# Antibody Fv variants against a UBC core domain-containing protein

The target was a eukaryotic UBC core domain-containing protein: MLLYLGLMTLLGMVVSTFKLTLQFSEDYPNKPPTVRFVSRMFHPNIYADGSICLDILQNQWSPIYDVAAILTSIQSLLCDPNPNSPANSEAARMFSENKRDYNRRVREVVEQSWTAD

The starting Fv, numbered sequentially along each chain, was: VH: QVQLVQSGAEVKKPGSSVKVSCKASGGSFSRSPISWVRQAPGQGLEWMGWILPISGYTNYAQKFQGRVIITADESSNTAYMELNSLKSEDTAVYYCAKISYTVYKTSGGYDSEMEAIWGQGTMVTVSS VL: DIVLTQTPLSLPVSLGDQASISCRSSQSLLYSNGNSFLHWYLQKPGQSPKLLIYKVSNRASGVPDRFSGSGSGTDFTLKISRVEAEDLGVYFCSQENSKNGLTFGAGTKLELK

Backbone model:
């Protein structure tokens, strides 16, 4: 399942759209769907392979979550990183120590991904 | 371990509103869903809705749609349930509950372990 | 929507008896992988509900092995092999899914004869 997630607040006045996939296995809803970013990301809680370090997809799962609940939680994570669950140590350090450089780096990676491919 | 501590008992008049709080404490803060469930005296359990605090996303039971507002303040680890236009039949104990699953791999696939944590309950009495 | 029907509504027992409580769902709770999110709670007077059995047959942490759950699809059973005084109270079955949220049975009161 291919989805697009839009963010305004991550890049200030710039509207960003991120491509991600949701895959429901035979074990669903006993386990969450697999969620991966296809778009290039620079974020403290997103792994290089696009997988997401988010507790509702791991140890805080619930079968009552619909797709909207999952997507809104990811959108909130993009805007408000969790410093206690680093999946990208460089992004986590930059977010904590120099947020202006962090925001600039995020914008550059998104823009570079758009123009390079 | 996570504990859910609710605000104290309230006595309300018909037509008014009540706002019950539910604070999560102990261990690391969890962004798990918070459900609200009520129980009238001598009656069963009635689900009202749930909130996902990380996003503010809510889902309400149809019976309470339009009368209940569930909110959360992630910075204070507190969820709130507000019930408007109170009537005597809204007299009940109101519970918050955290119900979540830890998923783990087995040799044949995946399984999960449930955790269910309930607040102590908040008595709301609606009387003239 | 899903309705859970418990029987009996009242179950008088003597200490040491076996007890059996039924929960019937108006719709099948069976997923393609064979799981059902059907749970059992005990509520003692003046207390909040406590989880006993989750996903049909799994005992929650600290729950004695005299409690067992079984069933599939629409019909589920909680059994207590030897009732003790601490087991008295009201038993609820419950289900959860993304469409219906949480649903509870009306409860079964386990009480002394």
């Amino acid at each position: 399942m291919l989805l697009y997630l839009g963010l305004m607040t991550l890049l200030g006045m710039v509207v960003s759209t991120f491509k991600l996939t949701l895959q429901f296995s035979e074990d669903y809803p006993n386990k969450p769907p697999t969620v991966r970013f296809v778009s290039r990301m620079f974020h403290p809680n997103i792994y290089a392979d696009g997988s997401i370090c988010l507790d509702i997809l791991q140890n805080q799962w619930s079968p009552i979550y619909d797709v909207a609940a999952i997507l809104t939680s990811i959108q909130s994570l993009l805007c408000d990183p969790n410093p206690n669950s680093p999946a990208n140590s460089e992004a986590a350090r930059m977010f904590s120590e120099n947020k202006r450089d962090y925001n600039r780096r995020v914008r550059e990676v998104v823009e570079q991904s758009w123009t390079a491919d | 371990q996570v504990q859910l501590v609710q605000s104290g008992a309230e006595v309300k008049k018909p037509g008014s509103s009540v706002k019950v709080s539910c604070k999560a404490s102990g261990g690391s803060f969890s962004r798990s869903p918070i459900s609200w469930v009520r129980q009238a005296p001598g009656q069963g359990l009635e689900w009202m809705g749930w909130i996902l605090p990380i996003s503010g996303y809510t889902n309400y039971a149809q019976k309470f749609q339009g009368r209940v507002i569930i909110t959360a303040d992630e910075s204070s680890n507190t969820a709130y349930m507000e019930l408007n236009s109170l009537k005597s039949e809204d007299t009940a104990v109101y519970y918050c509950a955290k119900i979540s699953y830890t998923v783990y791999k087995t040799s044949g696939g995946y399984d999960s372990e449930m955790e269910a944590i309930w607040g102590q309950g908040t008595m709301v009495t609606v009387s003239s | 929507d899903i309705v859970l029907t418990q029987t009996p509504l009242s179950l008088p027992v003597s200490l040491g008896d076996q007890a059996s409580i039924s929960c019937r769902s108006s719709q099948s709770l069976l997923y393609s992988n064979g799981n059902s999110f059907l749970h059992w709670y005990l509520q003692k007077p003046g207390q909040s509900p406590k989880l006993l059995i989750y996903k049909v047959s799994n005992r929650a942490s600290g729950v004695p092995d005299r409690f067992s759950g079984s069933g599939s699809g629409t019909d589920f059973t909680l059994k207590i092999s030897r009732v003790e005084a601490e087991d008295l109270g009201v038993y609820f079955c419950s289900q959860e899914n993304s469409k219906n949220g949480l649903t509870f049975g009306a409860g079964t009161k386990l009480e002394l004869k």

All structures and outcomes described here were computed, and none was measured experimentally.

## 1. Heavy-chain Ser112Asp

Heavy-chain Ser112, in CDR-H3, hydrogen-bonded to target Asn30. The Ser112Asp variant was predicted to lose much of its affinity, and the starting design was kept. No reliable complex emerged. The small hydroxyl probably suited Asn30 better than a carboxylate did, particularly on a loop carrying acidic target Glu26 and Asp27.

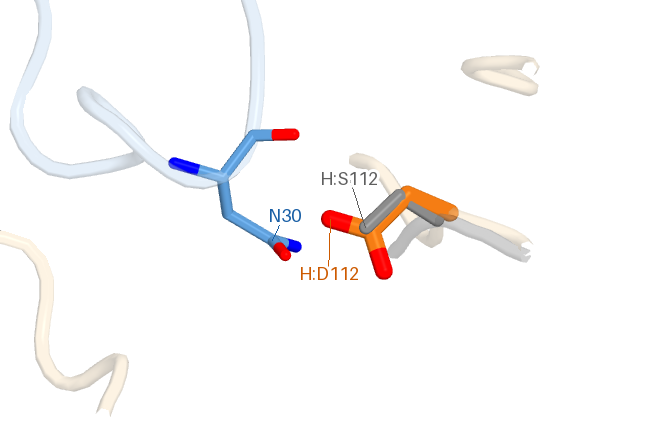
Heavy-chain Ser112Asp is overlaid on the earlier complex near target Asn30, with the old side chain gray, the new one orange and the target blue. Only one of the repeated predictions is pictured each time, with dashes for its possible hydrogen bonds; only those that persist from model to model count as bonds in the text.

## 2. Heavy-chain Ile54Phe

Heavy-chain Ile54, in CDR-H2, made a backbone hydrogen bond to target Ser76. Modeled as Ile54Phe, the Fv appeared to bind more strongly and became the best design so far. The ring lay against target Ser76 and Leu77, probably covering more of that helix. Heavy-chain Val103 and light-chain Ser32 also gained hydrogen bonds to the backbones of target Gln58 and Glu26, respectively.

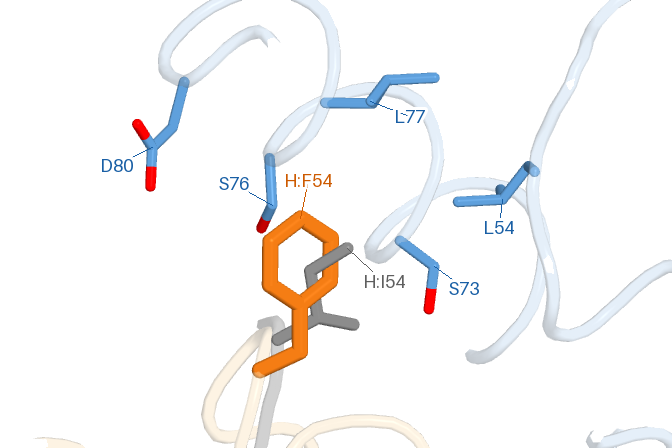
Heavy-chain Ile54Phe is shown with target Ser76, Leu77 and nearby residues.

## 3. Heavy-chain Tyr57Ala

Heavy-chain Tyr57, in CDR-H2, hydrogen-bonded to target Asp66 and rested on it and on helical Ala68, Ala69 and Thr72. Tyr57Ala was classified as strongly affinity-reducing in the prediction and was discarded. The binder could not be placed with confidence. A methyl group presumably could not cover the shallow surface left by these small target side chains.

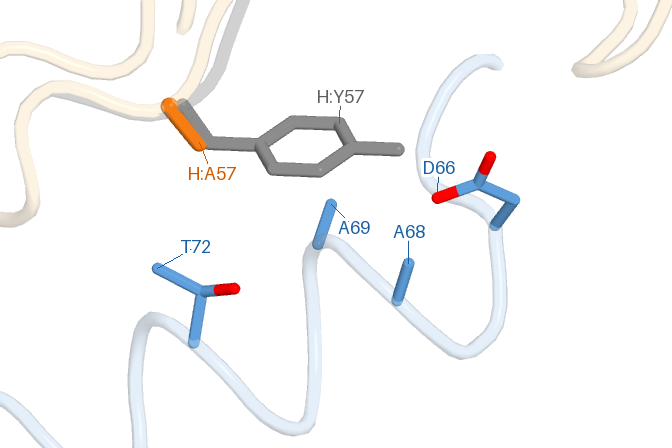
Heavy-chain Tyr57Ala is shown with target Asp66, Ala68, Ala69 and Thr72.

## 4. Heavy-chain Tyr101Ile and Ser112Thr, light-chain Ser98Tyr

In CDR-H3, heavy-chain Tyr101 lay along target Trp61, Ser62 and Pro63, pairing backbones with Trp61, while Ser112 bonded to target Asn30. Light-chain Ser98, in CDR-L3, paired backbones with target Pro63 and touched Ile64 and Asp66. Predicted binding strength with Tyr101Ile, Ser112Thr and Ser98Tyr was lower than for the best design so far, and the changes were dropped.

Light-chain Tyr98 added contacts with target Tyr28 and Pro29. However, heavy-chain Ile101 left target Trp61, keeping Pro63 and bonding to Ser62, and heavy-chain Thr112 made no stable contact. These losses may have outweighed the gain, although no change was isolated.

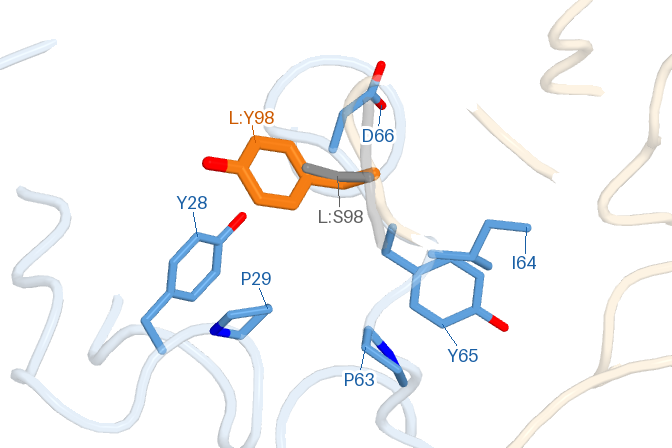
Light-chain Ser98Tyr is shown with target Tyr28, Pro29 and Pro63 through Asp66.

## 5. Light-chain Lys55Asp

Light-chain Lys55, in CDR-L2, hydrogen-bonded to target Asn30. The modeled complex suggested that Lys55Asp loosened binding, so lysine stayed. The aspartate made no lasting contact, probably because it was too short and could not donate a hydrogen bond. The heavy chain also lost contacts with target Gln60 and Trp61.

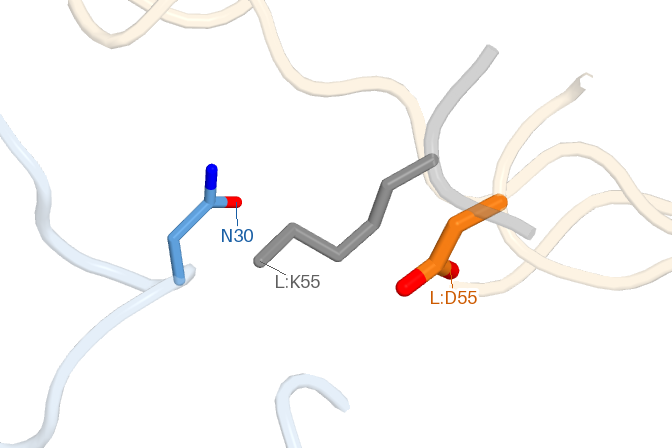
Light-chain Lys55Asp is shown with target Asn30.

## 6. Heavy-chain Ser35Gly, light-chain Asn97Trp and Gly101Asp

Heavy-chain Ser35 in CDR-H1 and light-chain Asn97 and Gly101 in CDR-L3 all grazed target Ile64, and Asn97 also brushed Pro63. The binder with Ser35Gly, Asn97Trp and Gly101Asp was expected to bind far less avidly and was set aside. It had no dependable placement. Added bulk and charge may have crowded the space around hydrophobic target Ile64, but the individual effects were unresolved.

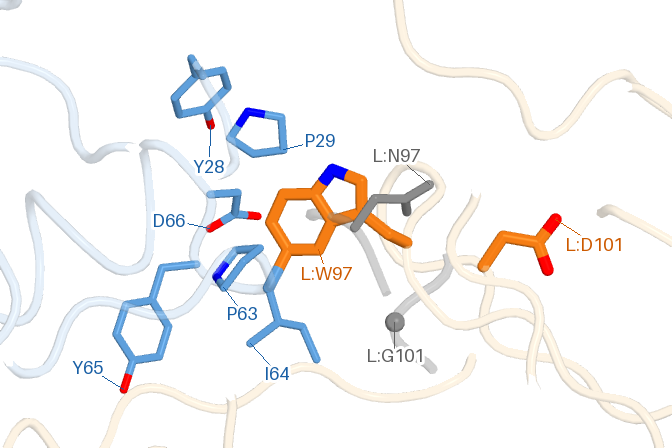
Light-chain Asn97Trp and Gly101Asp are shown with target Pro63, Ile64 and nearby residues.

## 7. Heavy-chain Ser112Thr, light-chain Ser32Pro and Asn97Leu

Heavy-chain Ser112 bonded to target Asn30, light-chain Ser32 in CDR-L1 bonded to the backbone of target Glu26, and light-chain Asn97 skimmed target Pro63 and Ile64. The variant with Ser112Thr, Ser32Pro and Asn97Leu was predicted to lose affinity sharply and was rejected. Its position on the target was uncertain. Removing hydrogen bonds to the Glu26–Asn30 loop may have contributed, as may proline's restriction of CDR-L1.

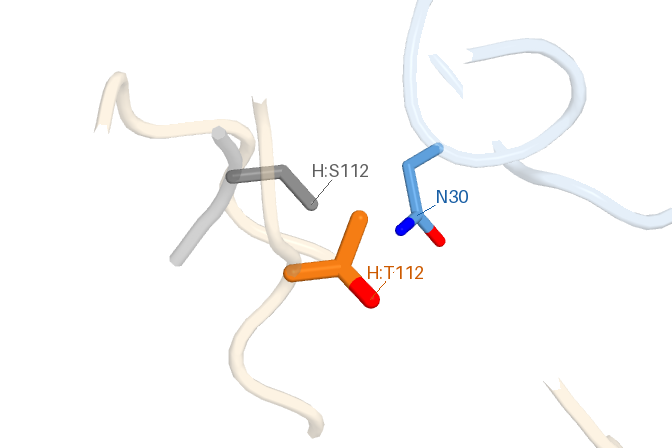
Heavy-chain Ser112Thr is shown with target Asn30.

## 8. Heavy-chain Leu52Gly

Heavy-chain Leu52, in CDR-H2, sat against target Tyr65. In the model, Leu52Gly appeared to impair binding, and leucine was retained. The Fv adopted a different orientation, with the glycine only marginally near target Leu11 and Asp80. Leucine's nonpolar contact with the target ring probably helped hold the original arrangement.

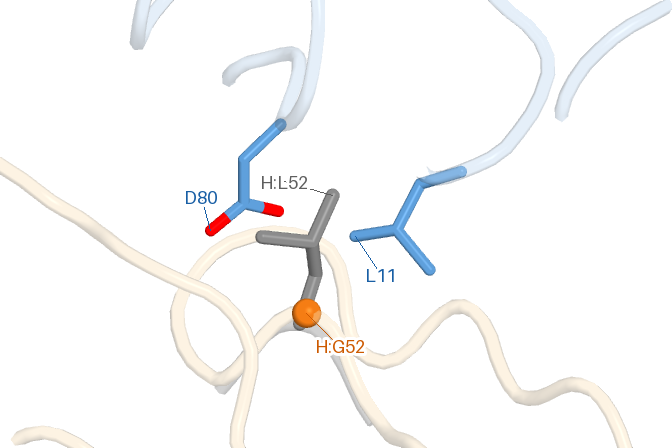
Heavy-chain Leu52Gly is shown near target Leu11 and Asp80, with the old binder overlaid on the variant's complex.

## 9. Heavy-chain Tyr57Arg

Heavy-chain Tyr57 covered target Asp66, Ala68, Ala69 and Thr72 and hydrogen-bonded to Asp66. The prediction classified Tyr57Arg as strongly affinity-reducing, and it was not kept. No well-defined complex formed, although arginine could in principle pair with the aspartate. Together with the alanine variant, this suggested that the helix favored a flat aromatic ring over length or complementary charge.

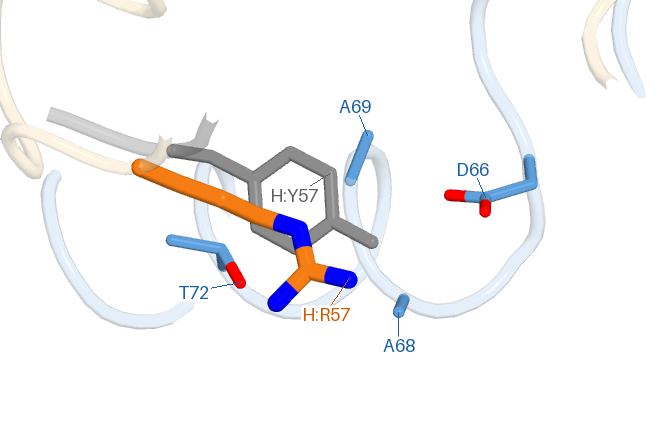
Heavy-chain Tyr57Arg is shown with target Asp66, Ala68, Ala69 and Thr72.

## 10. Heavy-chain Tyr101Arg and Ser112Asn, light-chain Tyr31Ser

Heavy-chain Tyr101 lined target Trp61 through Pro63, heavy-chain Ser112 bonded to target Asn30, and light-chain Tyr31 in CDR-L1 rested on target Pro29. With Tyr101Arg, Ser112Asn and Tyr31Ser, computed binding seemed weaker than for the best design so far, which stood.

Heavy-chain Arg101 bonded to target Ser62 and kept Pro63 but lost Trp61. Heavy-chain Asn112 scarcely reached target Asn30, while light-chain Ser31 still touched target Pro29. The heavy-chain losses resembled those in variant 4, a plausible but unproven common cause.

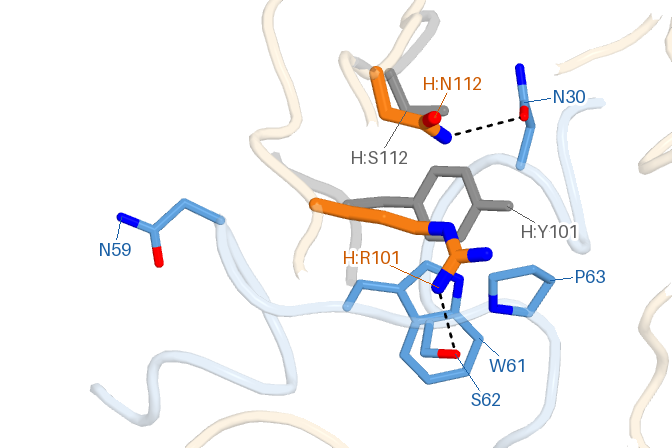
Heavy-chain Tyr101Arg and Ser112Asn are shown with target Asn30, Asn59 and Trp61 through Pro63.

## 11. Heavy-chain Val103Ile

Heavy-chain Val103, in CDR-H3, touched target Lys31, Pro32 and Trp61 and paired backbones with Gln58. The modeled complex suggested that Val103Ile tightened binding, making this the best design so far. Isoleucine retained only the Trp61 contact, and heavy-chain Phe54 shifted from target Leu77 to Ile56. The contacts did not explain the gain, though the larger nonpolar side chain may have fitted the tryptophan better.

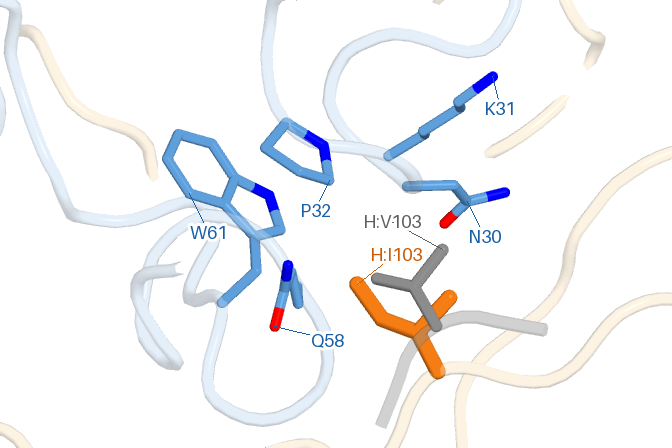
Heavy-chain Val103Ile is shown with target Lys31, Pro32, Gln58 and Trp61.

## 12. Heavy-chain Leu52Asn

Heavy-chain Leu52 made nonpolar contact with target Tyr65. The Leu52Asn binder was expected to bind less avidly than the best design so far and was discarded. Asparagine stayed against target Tyr65 and hydrogen-bonded to it and Ser73, but heavy-chain Tyr57 lost its hold on target Asp66. The new bonds probably did not repay the cost of burying an amide where leucine had been.

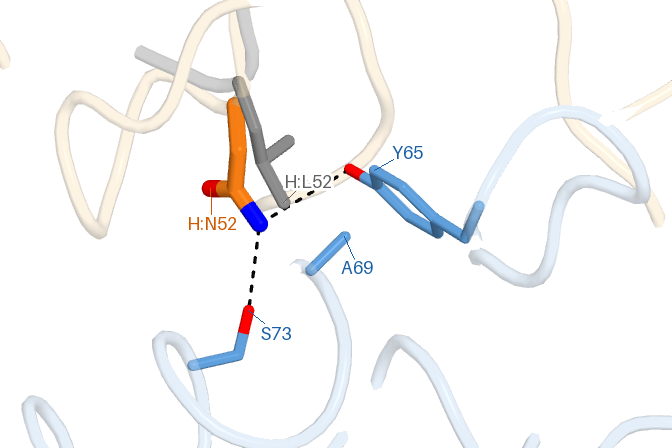
Heavy-chain Leu52Asn is shown with target Tyr65, Ala69 and Ser73.

## 13. Heavy-chain Ser32Glu and Thr102Ala, light-chain Glu96His

Heavy-chain Ser32 in CDR-H1 lightly touched target Gln60 and Tyr65, heavy-chain Thr102 in CDR-H3 grazed target Asn59, and light-chain Glu96 in CDR-L3 lay against target Pro63. The variant with Ser32Glu, Thr102Ala and Glu96His was predicted to lose a great deal of affinity and was dropped.

Neither new heavy-chain residue held a contact. Light-chain His96 met target Ile64 instead, and light-chain Ser98 lost its backbone bond to target Pro63. Disturbance of this central loop was a possible cause, though not attributable to one change.

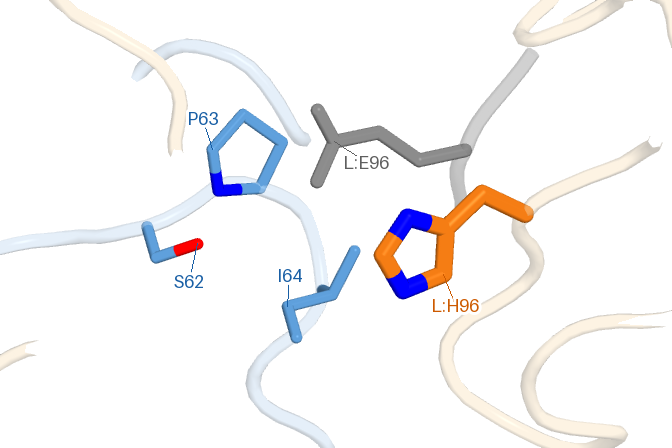
Light-chain Glu96His is shown with target Ser62, Pro63 and Ile64.

## 14. Heavy-chain Ser30Gly, Pro33Ala and Lys105Tyr

Heavy-chain Pro33, in CDR-H1, contacted target Ser62, Ile64 and Tyr65, whereas Ser30 in CDR-H1 and Lys105 in CDR-H3 had no stable partners. Modeled together, Ser30Gly, Pro33Ala and Lys105Tyr appeared to enhance binding, and all were carried forward in the best design so far.

Heavy-chain Ala33 touched target Tyr65 and made a backbone hydrogen bond to it, plausibly through the amide hydrogen that proline lacks. Heavy-chain Gly30 and Tyr105 only brushed target Asp55 and Lys31, respectively. Heavy-chain Arg31 exchanged its salt bridge with target Asp55 for hydrogen bonds to Asp55 and Asp80, and heavy-chain Ser32 bonded to target Gln60. CDR-H1 may have seated better, but no single change could be credited.

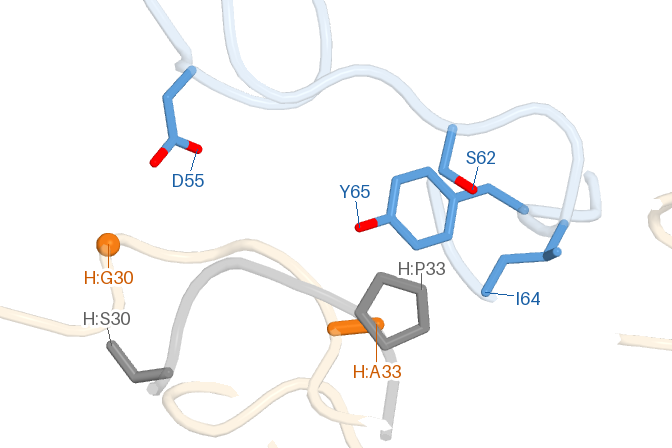
Heavy-chain Pro33Ala and Ser30Gly are shown with target Asp55, Ser62, Ile64 and Tyr65.

## 15. Heavy-chain Ser32Arg, light-chain Asn33Val and Asn97Lys

Heavy-chain Ser32 bonded to target Gln60, light-chain Asn33 in CDR-L1 bonded to target Asn30, and light-chain Asn97 lay just beside target Pro63 and Ile64. The combination of Ser32Arg, Asn33Val and Asn97Lys was predicted to be strongly affinity-reducing and was rejected.

Each position kept its target partners, and light-chain Val33 added target Glu26 and Asp27. However, heavy-chain Arg31 reverted to its salt bridge, and heavy-chain Ala33 no longer rested on target Tyr65. The bulkier Arg32 may have unseated CDR-H1, although the contacts did not fully account for so large a decline.

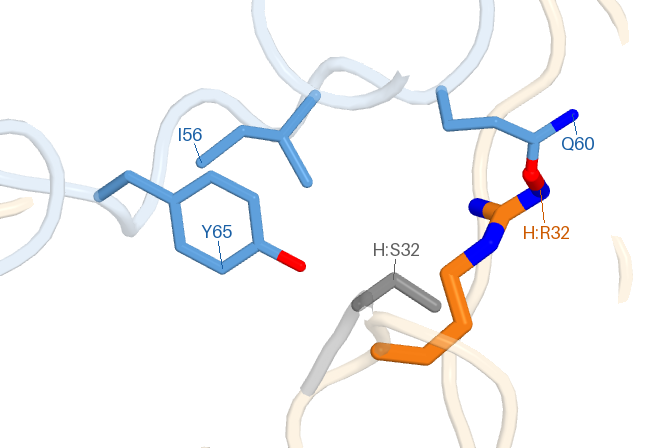
Heavy-chain Ser32Arg is shown with target Ile56, Gln60 and Tyr65.

## 16. Heavy-chain Ile103Asp

In the best design so far, heavy-chain Ile103 lay against target Lys31 and paired backbones with Gln58. Computed binding strength for Ile103Asp was far lower, and isoleucine was kept. Aspartate only skimmed target Lys31, Pro32 and Gln58, forming no salt bridge, and hydrogen bonds to target Asp27 and Asn30 were lost elsewhere. The site probably favored nonpolar contact despite the lysine's charge.

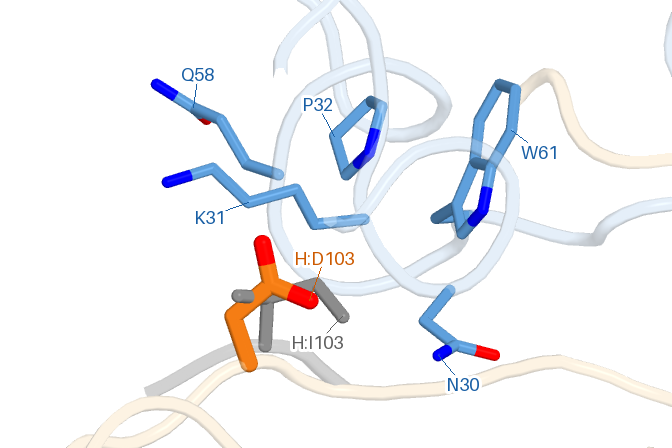
Heavy-chain Ile103Asp is shown with target Lys31, Pro32, Gln58 and Trp61.

## Final design and target preferences

Variant 14 was the best overall, with a confidently modeled interface and much stronger predicted binding than the starting Fv. It carried heavy-chain Ser30Gly, Pro33Ala, Ile54Phe, Val103Ile and Lys105Tyr.

Its sequence was: VH: QVQLVQSGAEVKKPGSSVKVSCKASGGSFGRSAISWVRQAPGQGLEWMGWILPFSGYTNYAQKFQGRVIITADESSNTAYMELNSLKSEDTAVYYCAKISYTIYYTSGGYDSEMEAIWGQGTMVTVSS VL: DIVLTQTPLSLPVSLGDQASISCRSSQSLLYSNGNSFLHWYLQKPGQSPKLLIYKVSNRASGVPDRFSGSGSGTDFTLKISRVEAEDLGVYFCSQENSKNGLTFGAGTKLELK

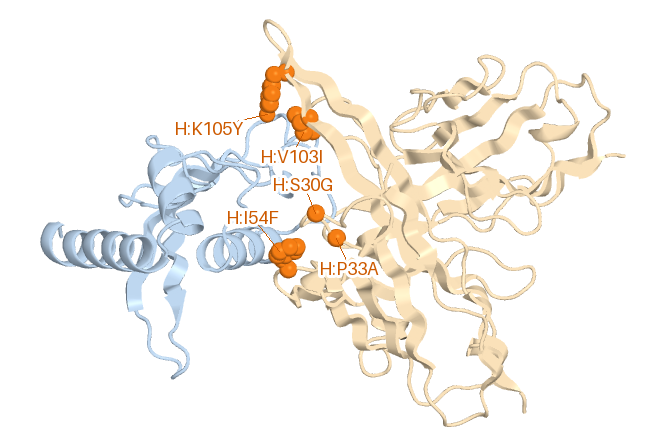
The final complex is shown with the target pale blue, the binder pale orange and the side chains that differ from the start as orange spheres.

The predictions favored aromatic and nonpolar coverage of target Tyr65 and the adjoining helix, supplied by heavy-chain Trp50, Leu52 and especially Tyr57. They also favored isoleucine at heavy-chain 103 and phenylalanine at heavy-chain 54, although the latter had no clear contact in the final complex. Target Gln58 through Tyr65 offered hydrogen bonds to heavy-chain Ser32, Ala33, Tyr101 and Ile103 and light-chain Ser98, many through the backbone. The loop around target Asn30 suited polar partners, including light-chain Asn33 and Asn35, flanked by aromatic rings.

The predictions disfavored aspartate at heavy-chain 103 and 112 or light-chain 55, removal of the ring at heavy-chain 57, and glycine or asparagine at heavy-chain 52. On less direct evidence from combined changes, they favored keeping heavy-chain Ser32 small, retaining heavy-chain Tyr101 and avoiding added bulk at light-chain 97.